# Mutating a minibinder against a fungal TUDOR domain protein

The target was the hypervirulence associated protein TUDOR domain-containing protein from Pleosporomycetidae.

Target sequence: MVFSQNTHVTFTNSAGDDVVGVVKGYSDGKYSIQVRSELGSHETMQVDDSKVKELKVSDPTPCPVAGKK

Starting binder: MSEEEKKELGLEIIEHFLEIVEEIKDKLSKEQIEELRRKIEKMREELLNGNEDILMESDDTYFMYISGNGVLLAIFYDKKTKEFRHYIKVSRQ

The predicted pose of the binder on its target:
Amino acid sequence: MVFSQNTHVTFTNSAGDDVVGVVKGYSDGKYSIQVRSELGSHETMQVDDSKVKELKVSDPTPCPVAGKK
Amino acid sequence: MSEEEKKELGLEIIEHFLEIVEEIKDKLSKEQIEELRRKIEKMREELLNGNEDILMESDDTYFMYISGNGVLLAIFYDKKTKEFRHYIKVSRQ
Repeated sequence: MVFSQNTHVTFTNSAGDDVVGVVKGYSDGKYSIQVRSELGSHETMQVDDSKVKELKVSDPTPCPVAGKK
Repeated sequence: MSEEEKKELGLEIIEHFLEIVEEIKDKLSKEQIEELRRKIEKMREELLNGNEDILMESDDTYFMYISGNGVLLAIFYDKKTKEFRHYIKVSRQ
């Protein structure tokens, strides 16, 4: 299945770090994913579709402390 | 959303990260806790210094994340509902 544009996704980069980003497109077996760069700007990376997983957020469940704010 | 409003939202997300770490610390090693707290404080400093790029955006959300040492935490602010949601992944050590 191909994740649509605007889907939150995660993948592990070449340095072994987990990354969270947003799908911007898909072409030729690769996702274009907007990620945060080390320089504090956003950039787009091409990532093989086999490495990309959807980041499925939970329904709103208040943290005990957050629910009191 | 203005740059100042994004900064304030980012700082609110920072407080949520700290709350999550306290809630899950029994599942974390001391080294994982220390690294998460250090990264959270570094992100706070970047926000205070005007780096709003640390706050990421999709059509529906603003979000931030922290990863490292087998932990991935992300917090999402829904633009329509004004609700916070989270994602937690902890790899067993």

All structures and binding effects here were computed, and only experiments could confirm them.

## H16N/Y65W

We began with binder H16, which grazed target A66, and Y65, which lay against target V19 and V20. With H16N/Y65W, the modelled complex seemed more loosely bound. The tryptophan added hydrogen bonds to target V20 and R36, while binder D53 left target G40 and S41. That loss may have offset the gains, but the contacts gave no clear explanation.

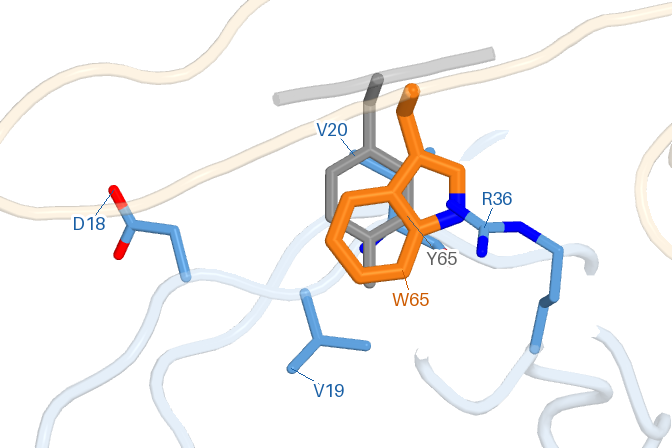
Y65W beside target D18, V19, V20 and R36, with the old side chain gray, the new one orange and target residues blue. Throughout, dashed lines are the polar contacts of just the one model drawn; only those that persist from model to model count as bonds in the text.

## N51Y/D53K

In the binder's loop, N51 brushed target G40, and D53 touched target G40, S41 and H42. The N51Y/D53K variant kept its predicted affinity. The tyrosine found no steady partner and the lysine retained only G40, but new hydrogen bonds from binder H86 to target S58 perhaps compensated.

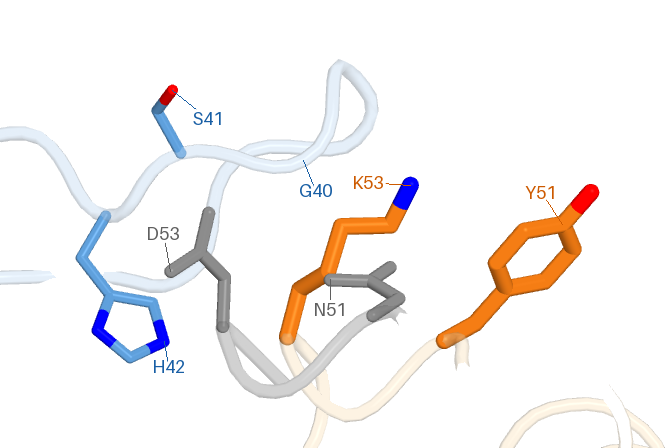
N51Y/D53K near target G40, S41 and H42.

## D53Y/Y65F/F76T

Here binder D53 and Y65 changed along with F76, which rested on target H8, L55 and V57. The prediction was probably a worse binder. Phenylalanine preserved the valine contacts at 65, but Y53 lost the bond to target H42, and T76 hardly reached target V57. Threonine was plausibly too small to cover that largely hydrophobic patch.

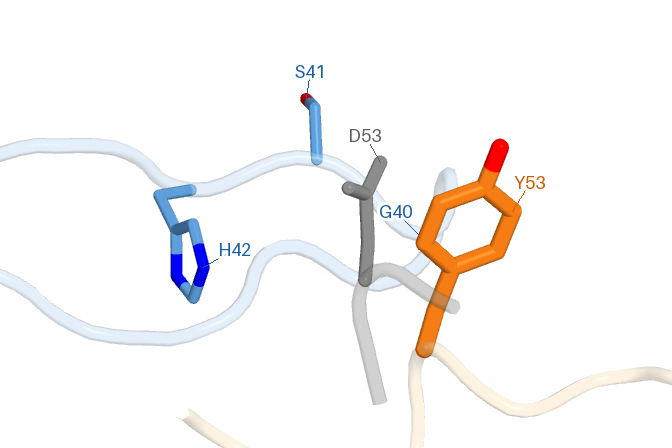
D53Y near target G40, S41 and H42.

## E19D/S58D/D60P/F76R

Besides F76, this variant replaced binder E19, against target V65, and S58 and D60, hydrogen-bonded to target H8 and N6 respectively. The computed effect on binding was strongly negative. The binder shifted, positions 19 and 60 lost their partners, and R76 kept only target V57. A charge on that greasy patch may have been costly, though no mutation was isolated.

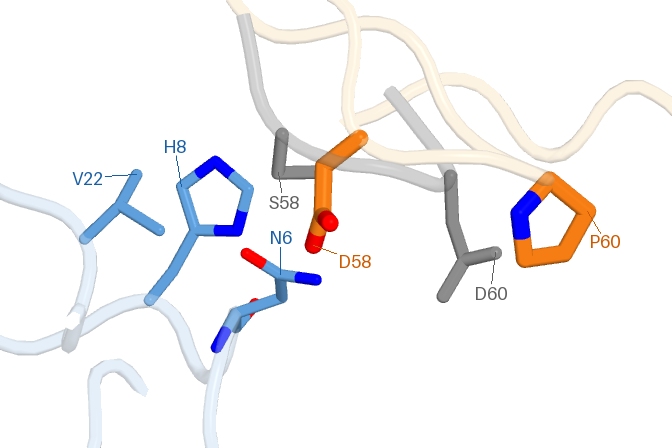
S58D/D60P near target N6, H8 and V22.

## H86F/K89R

Binder H86 lightly touched target V57 and T61, and K89 just reached target D18. In summary, H86F/K89R was predicted to be neutral. The phenylalanine made no lasting contact, and the arginine formed a salt bridge with D18. Exposed charge pairs often add little, since water competes for both partners.

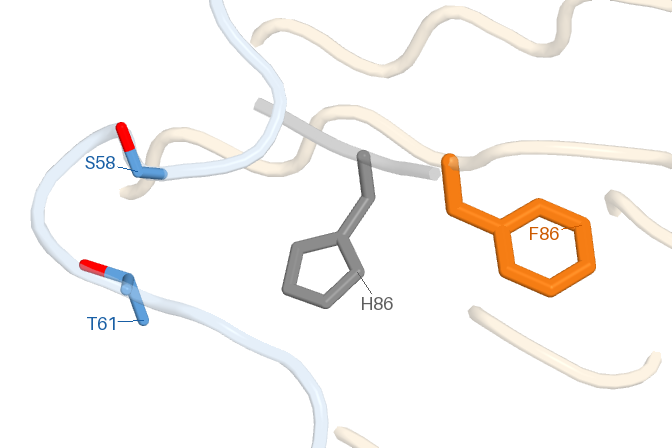
H86F near target S58 and T61.

## D53G/Y65W/E83M/F84W

Still on the starting binder, we revisited D53 and Y65 and added E83 and F84, neither of which had a steady target contact. With these mutations, the modelled complex seemed more tightly bound, and this became the working design.

M83 lay along target P60, T61 and P62. W84 covered target P62, C63 and P64, pairing its backbone with target T61. G53 kept the backbone bond to target H42, and W65 gained one to target R36. Proline rings suit large nonpolar neighbors, so engaging this loop probably helped, although the credit was shared.

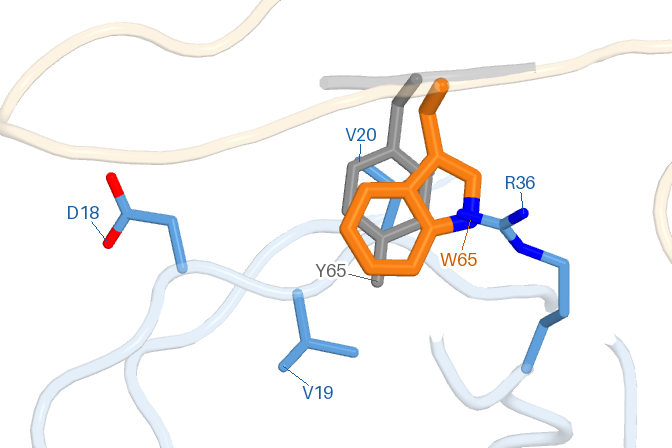
Y65W beside target D18, V19, V20 and R36.

## S58D/W65Y/R85Y

Binder S58 contacted target H8 and V22, W65 spanned target V19, V20 and R36, and R85 lay on target V57 and P60. The S58D/W65Y/R85Y variant lost predicted affinity. Positions 58 and 85 kept their partners, but Y65 lost the R36 bond, and the salt bridge from binder K39 to target E38 disappeared. The smaller ring may have supported that side less well.

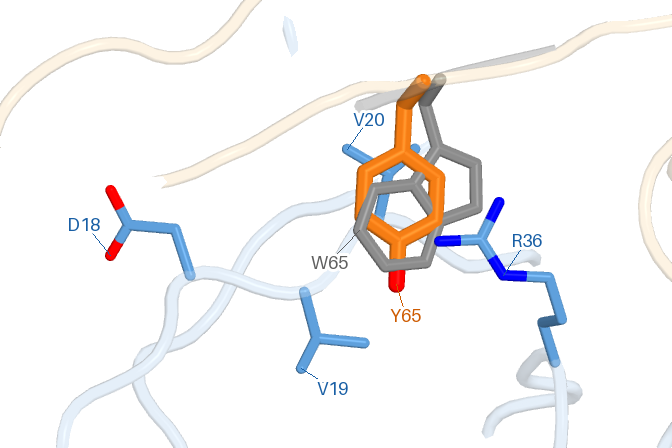
W65Y beside target D18, V19, V20 and R36.

## E19Q/F63L

Binder E19 now skimmed target A66, while F63 sat against target H8 and V22. This pair was probably a much worse binder, by prediction. Q19 had no steady partner, leucine touched only target V20, and binder S58 lost H8 and V22 as well. A broad, flat ring seemed better suited to this strand surface.

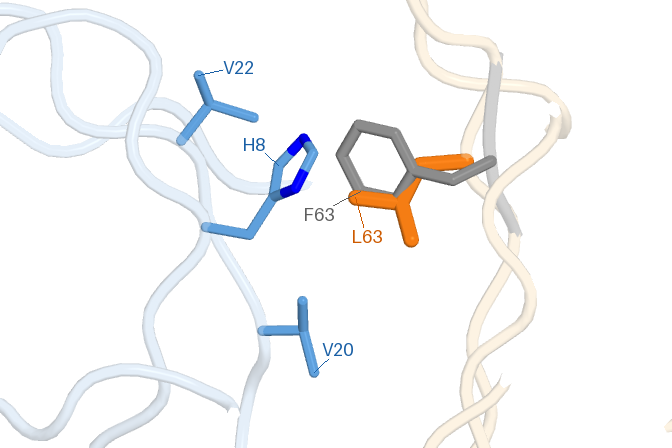
F63L near target H8, V20 and V22.

## E12Y/K89H

Binder E12 had no steady partner, whereas K89 by now formed a salt bridge with target D18. The predicted effect of E12Y/K89H was negative. The tyrosine reached target V65, but the bridge vanished and binder H16 lost its contact with target P64. Those losses perhaps outweighed the gain.

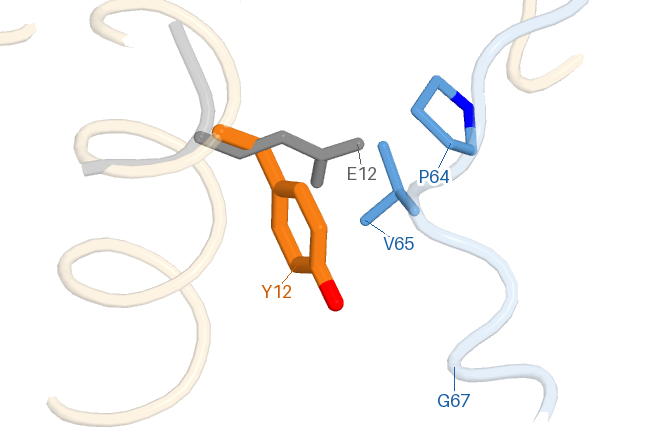
E12Y near target P64, V65 and G67.

## K42Y/I54E/T61Q

Binder K42 grazed target L39, I54 sat loosely by target R36 and the following loop, and T61 hydrogen-bonded to target H8. In sum, the calculation gave a large setback. E54 formed a salt bridge with R36, but binder M56 lost that arginine, and Q61 touched H8 without bonding. Glutamine may have been too long to replace threonine's hydroxyl.

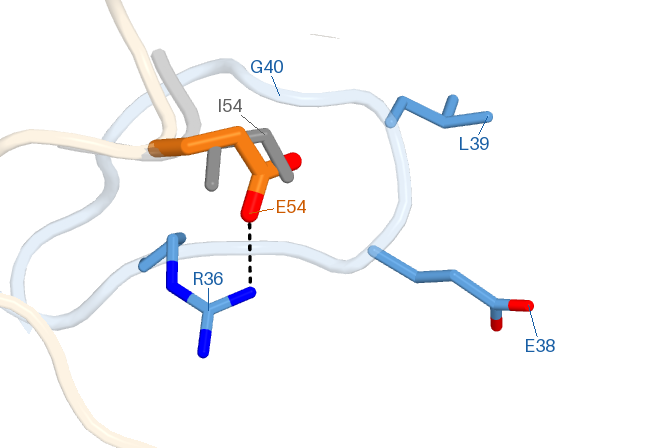
I54E near target R36, E38, L39 and G40.

## H16N/K42E/E46M

Binder H16 rested on target P64, while K42 and E46 only brushed target L39. With H16N/K42E/E46M, the modelled complex seemed more tightly bound, so all three entered the working design.

N16 touched target P64 and V65 and hydrogen-bonded to the V65 backbone. M46 settled against L39, a natural hydrophobic match, while E42 had no steady partner. H16N had earlier appeared in a losing variant, so its value may have depended on M83 and W84 holding the target loop nearby.

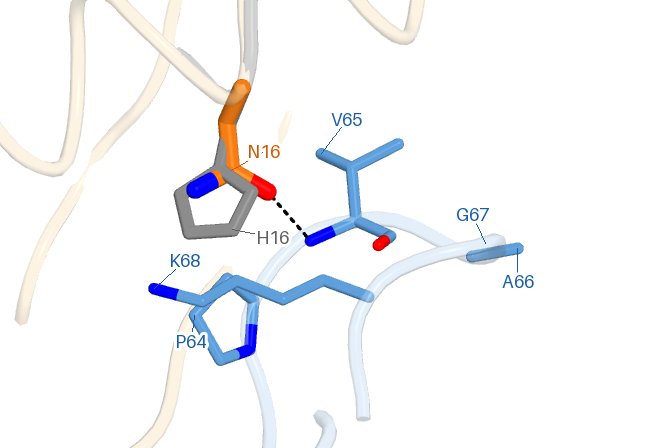
H16N near target P64, V65, A66, G67 and K68.

## E23N/M46R

Binder E23 skimmed target V65, A66 and G67, and M46 leaned on target L39. The E23N/M46R variant lost computed affinity. N23 made no steady contact, and arginine still touched L39. The contacts explained little, though a charged group plausibly suited leucine less well than methionine did.

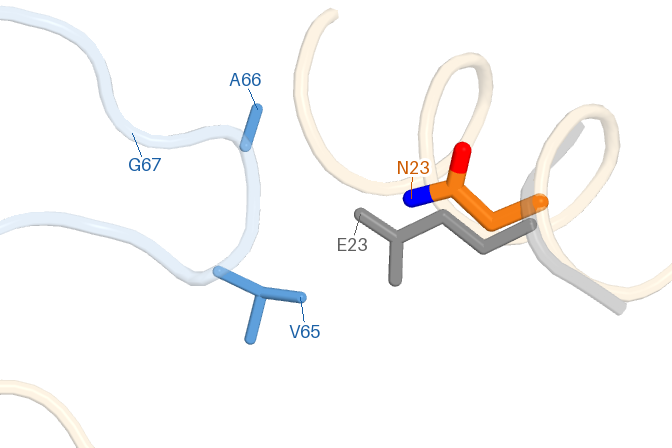
E23N near target V65, A66 and G67.

## E19Q/I20V/M43W/F63H

Binder E19 and I20 lay by target V65, M43 grazed target R36, and F63 covered target H8, V20 and V22. The model indicated a probably much worse binder. W43 gained R36, but positions 19 and 20 lost contact and H63 kept only H8. A polar ring likely suited the valines poorly, although both F63 replacements came with E19Q.

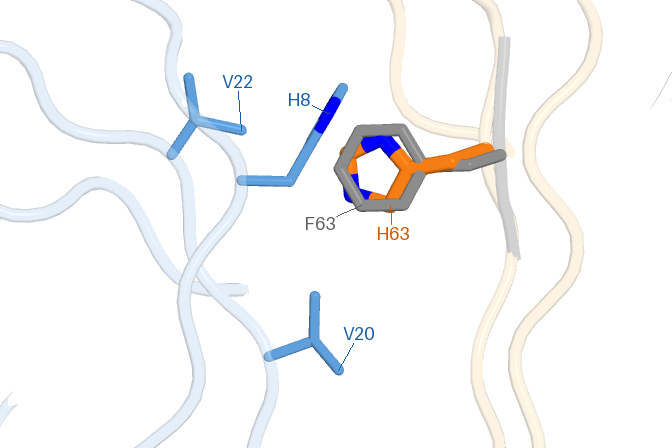
F63H near target H8, V20 and V22.

## L18F/M64I

Neither binder L18, in the first helix, nor M64, in the first strand, steadily touched the target. The predicted effect of L18F/M64I was positive, and both joined the working design. F18 stayed off the interface, I64 just reached target R36, and binder M56 gained target Q34. These small changes hardly explained the result. Isoleucine favors strands, so a better-supported binder fold was one possibility.

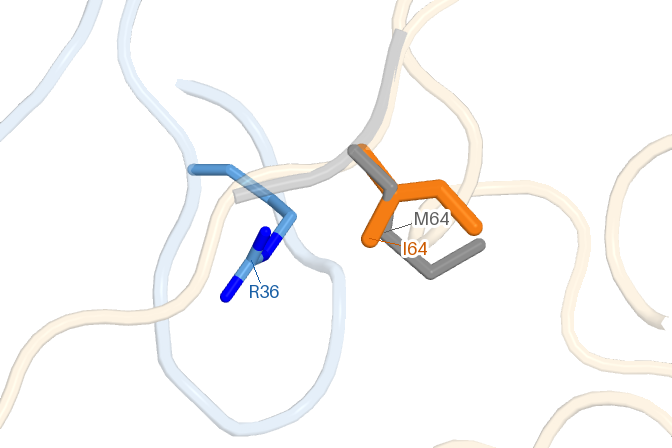
M64I near target R36.

## N16H/W65Y

Binder N16 hydrogen-bonded to the target V65 backbone. W65 now bonded to target V20 and R36 and lay against both, plus V19. In summary, restoring the original residues was a predicted setback. All those hydrogen bonds disappeared, and H16 only grazed V65. The pair that had lost on the starting binder apparently suited this altered interface.

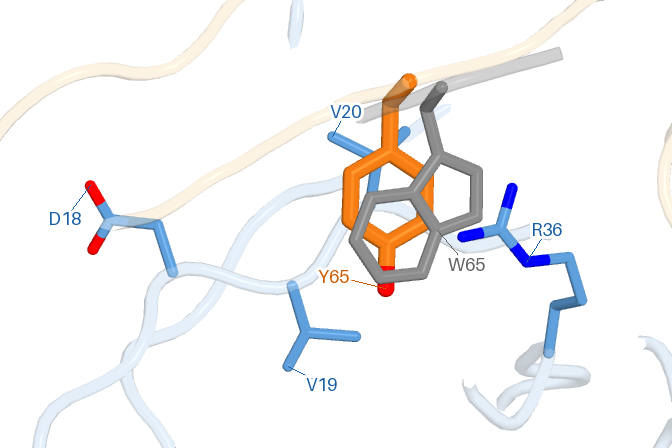
W65Y beside target D18, V19, V20 and R36.

## E19Y/T61A/W65Y/M83A

Alongside W65, this variant changed binder E19, against target K68; T61, bonded to target H8; and M83, along target P60 to P62. With these mutations, the modelled complex seemed more loosely bound. Y19 reached target C63 and P64, but Y65 lost the V20 bond, A61 lost the H8 bond, and A83 lost contact. The alanines were presumably too short for those roles.

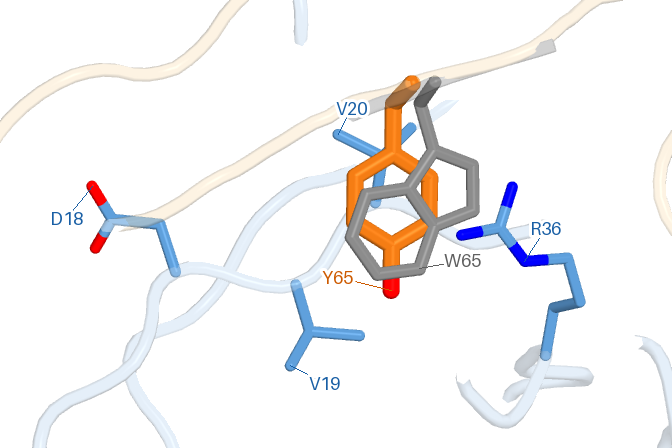
W65Y beside target D18, V19, V20 and R36.

## I64P/K89R

Binder I64 and K89 lightly touched target R36 and D18, respectively. The I64P/K89R variant lost a great deal of predicted affinity. Arginine again bridged to D18, but P64 of the binder made no steady contact, and target Q34, E38 and G40 lost binder partners. Since K89R had been part of a neutral variant, proline was the likelier cause: it lacks the backbone NH used in strand pairing.

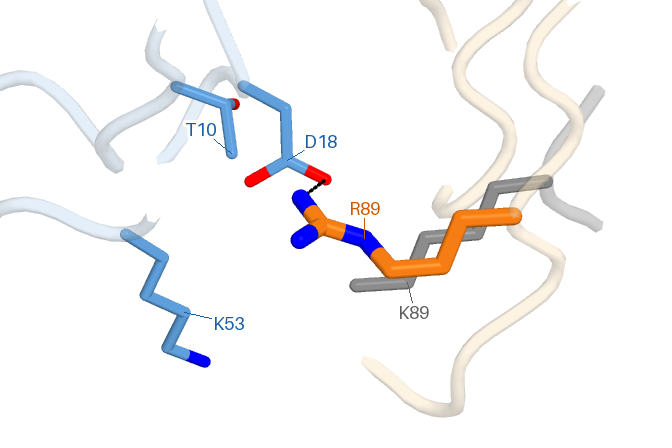
K89R near target T10, D18 and K53.

## N16R/E23L/W65Y/W84F

Binder N16 held target P64 and V65, E23 grazed V65, W65 spanned target V19, V20 and R36, and W84 engaged target T61, C63 and P64. The prediction was probably a worse binder. Positions 16, 23 and 84 were left without steady contacts, and Y65 lost its V20 bond. A looser hold on the target's proline-rich loop was a plausible reason.

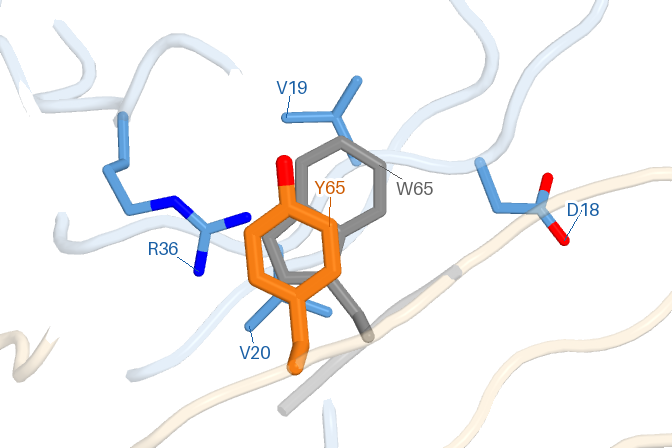
W65Y beside target D18, V19, V20 and R36.

## The resulting design

The best design carried H16N/L18F/K42E/E46M/D53G/M64I/Y65W/E83M/F84W. It had a confidently modelled interface and was predicted to bind far better than the start.

Final binder: MSEEEKKELGLEIIENFFEIVEEIKDKLSKEQIEELRRKIEEMREMLLNGNEGILMESDDTYFIWISGNGVLLAIFYDKKTKMWRHYIKVSRQ

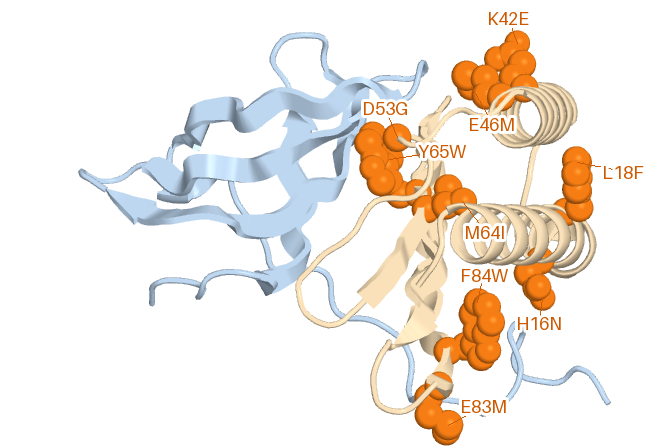
The whole final complex, with the target pale blue, the binder pale orange and side chains differing from the start as orange spheres.

## What the target wanted

Mutations always came in groups, so each preference was an inference. On the target's strands, the predictions favored phenylalanine at binder 63 over H8 and V22, phenylalanine at 76 over H8 and V57, and short hydroxyl side chains at 58 and 61 bonding to H8. Tryptophan at binder 65 suited target V19, V20 and R36, at least once the other mutations were present.

Along the target's loop from P60 to V65, they favored large nonpolar residues, binder M83 and W84, with N16 bonding to the backbone. Target L39 appeared to suit methionine at binder 46.

The predictions argued against shrinking these side chains, putting charge on hydrophobic patches, or placing proline in the binder's first strand. No variant that added a salt bridge at binder 54 or 89 improved predicted binding.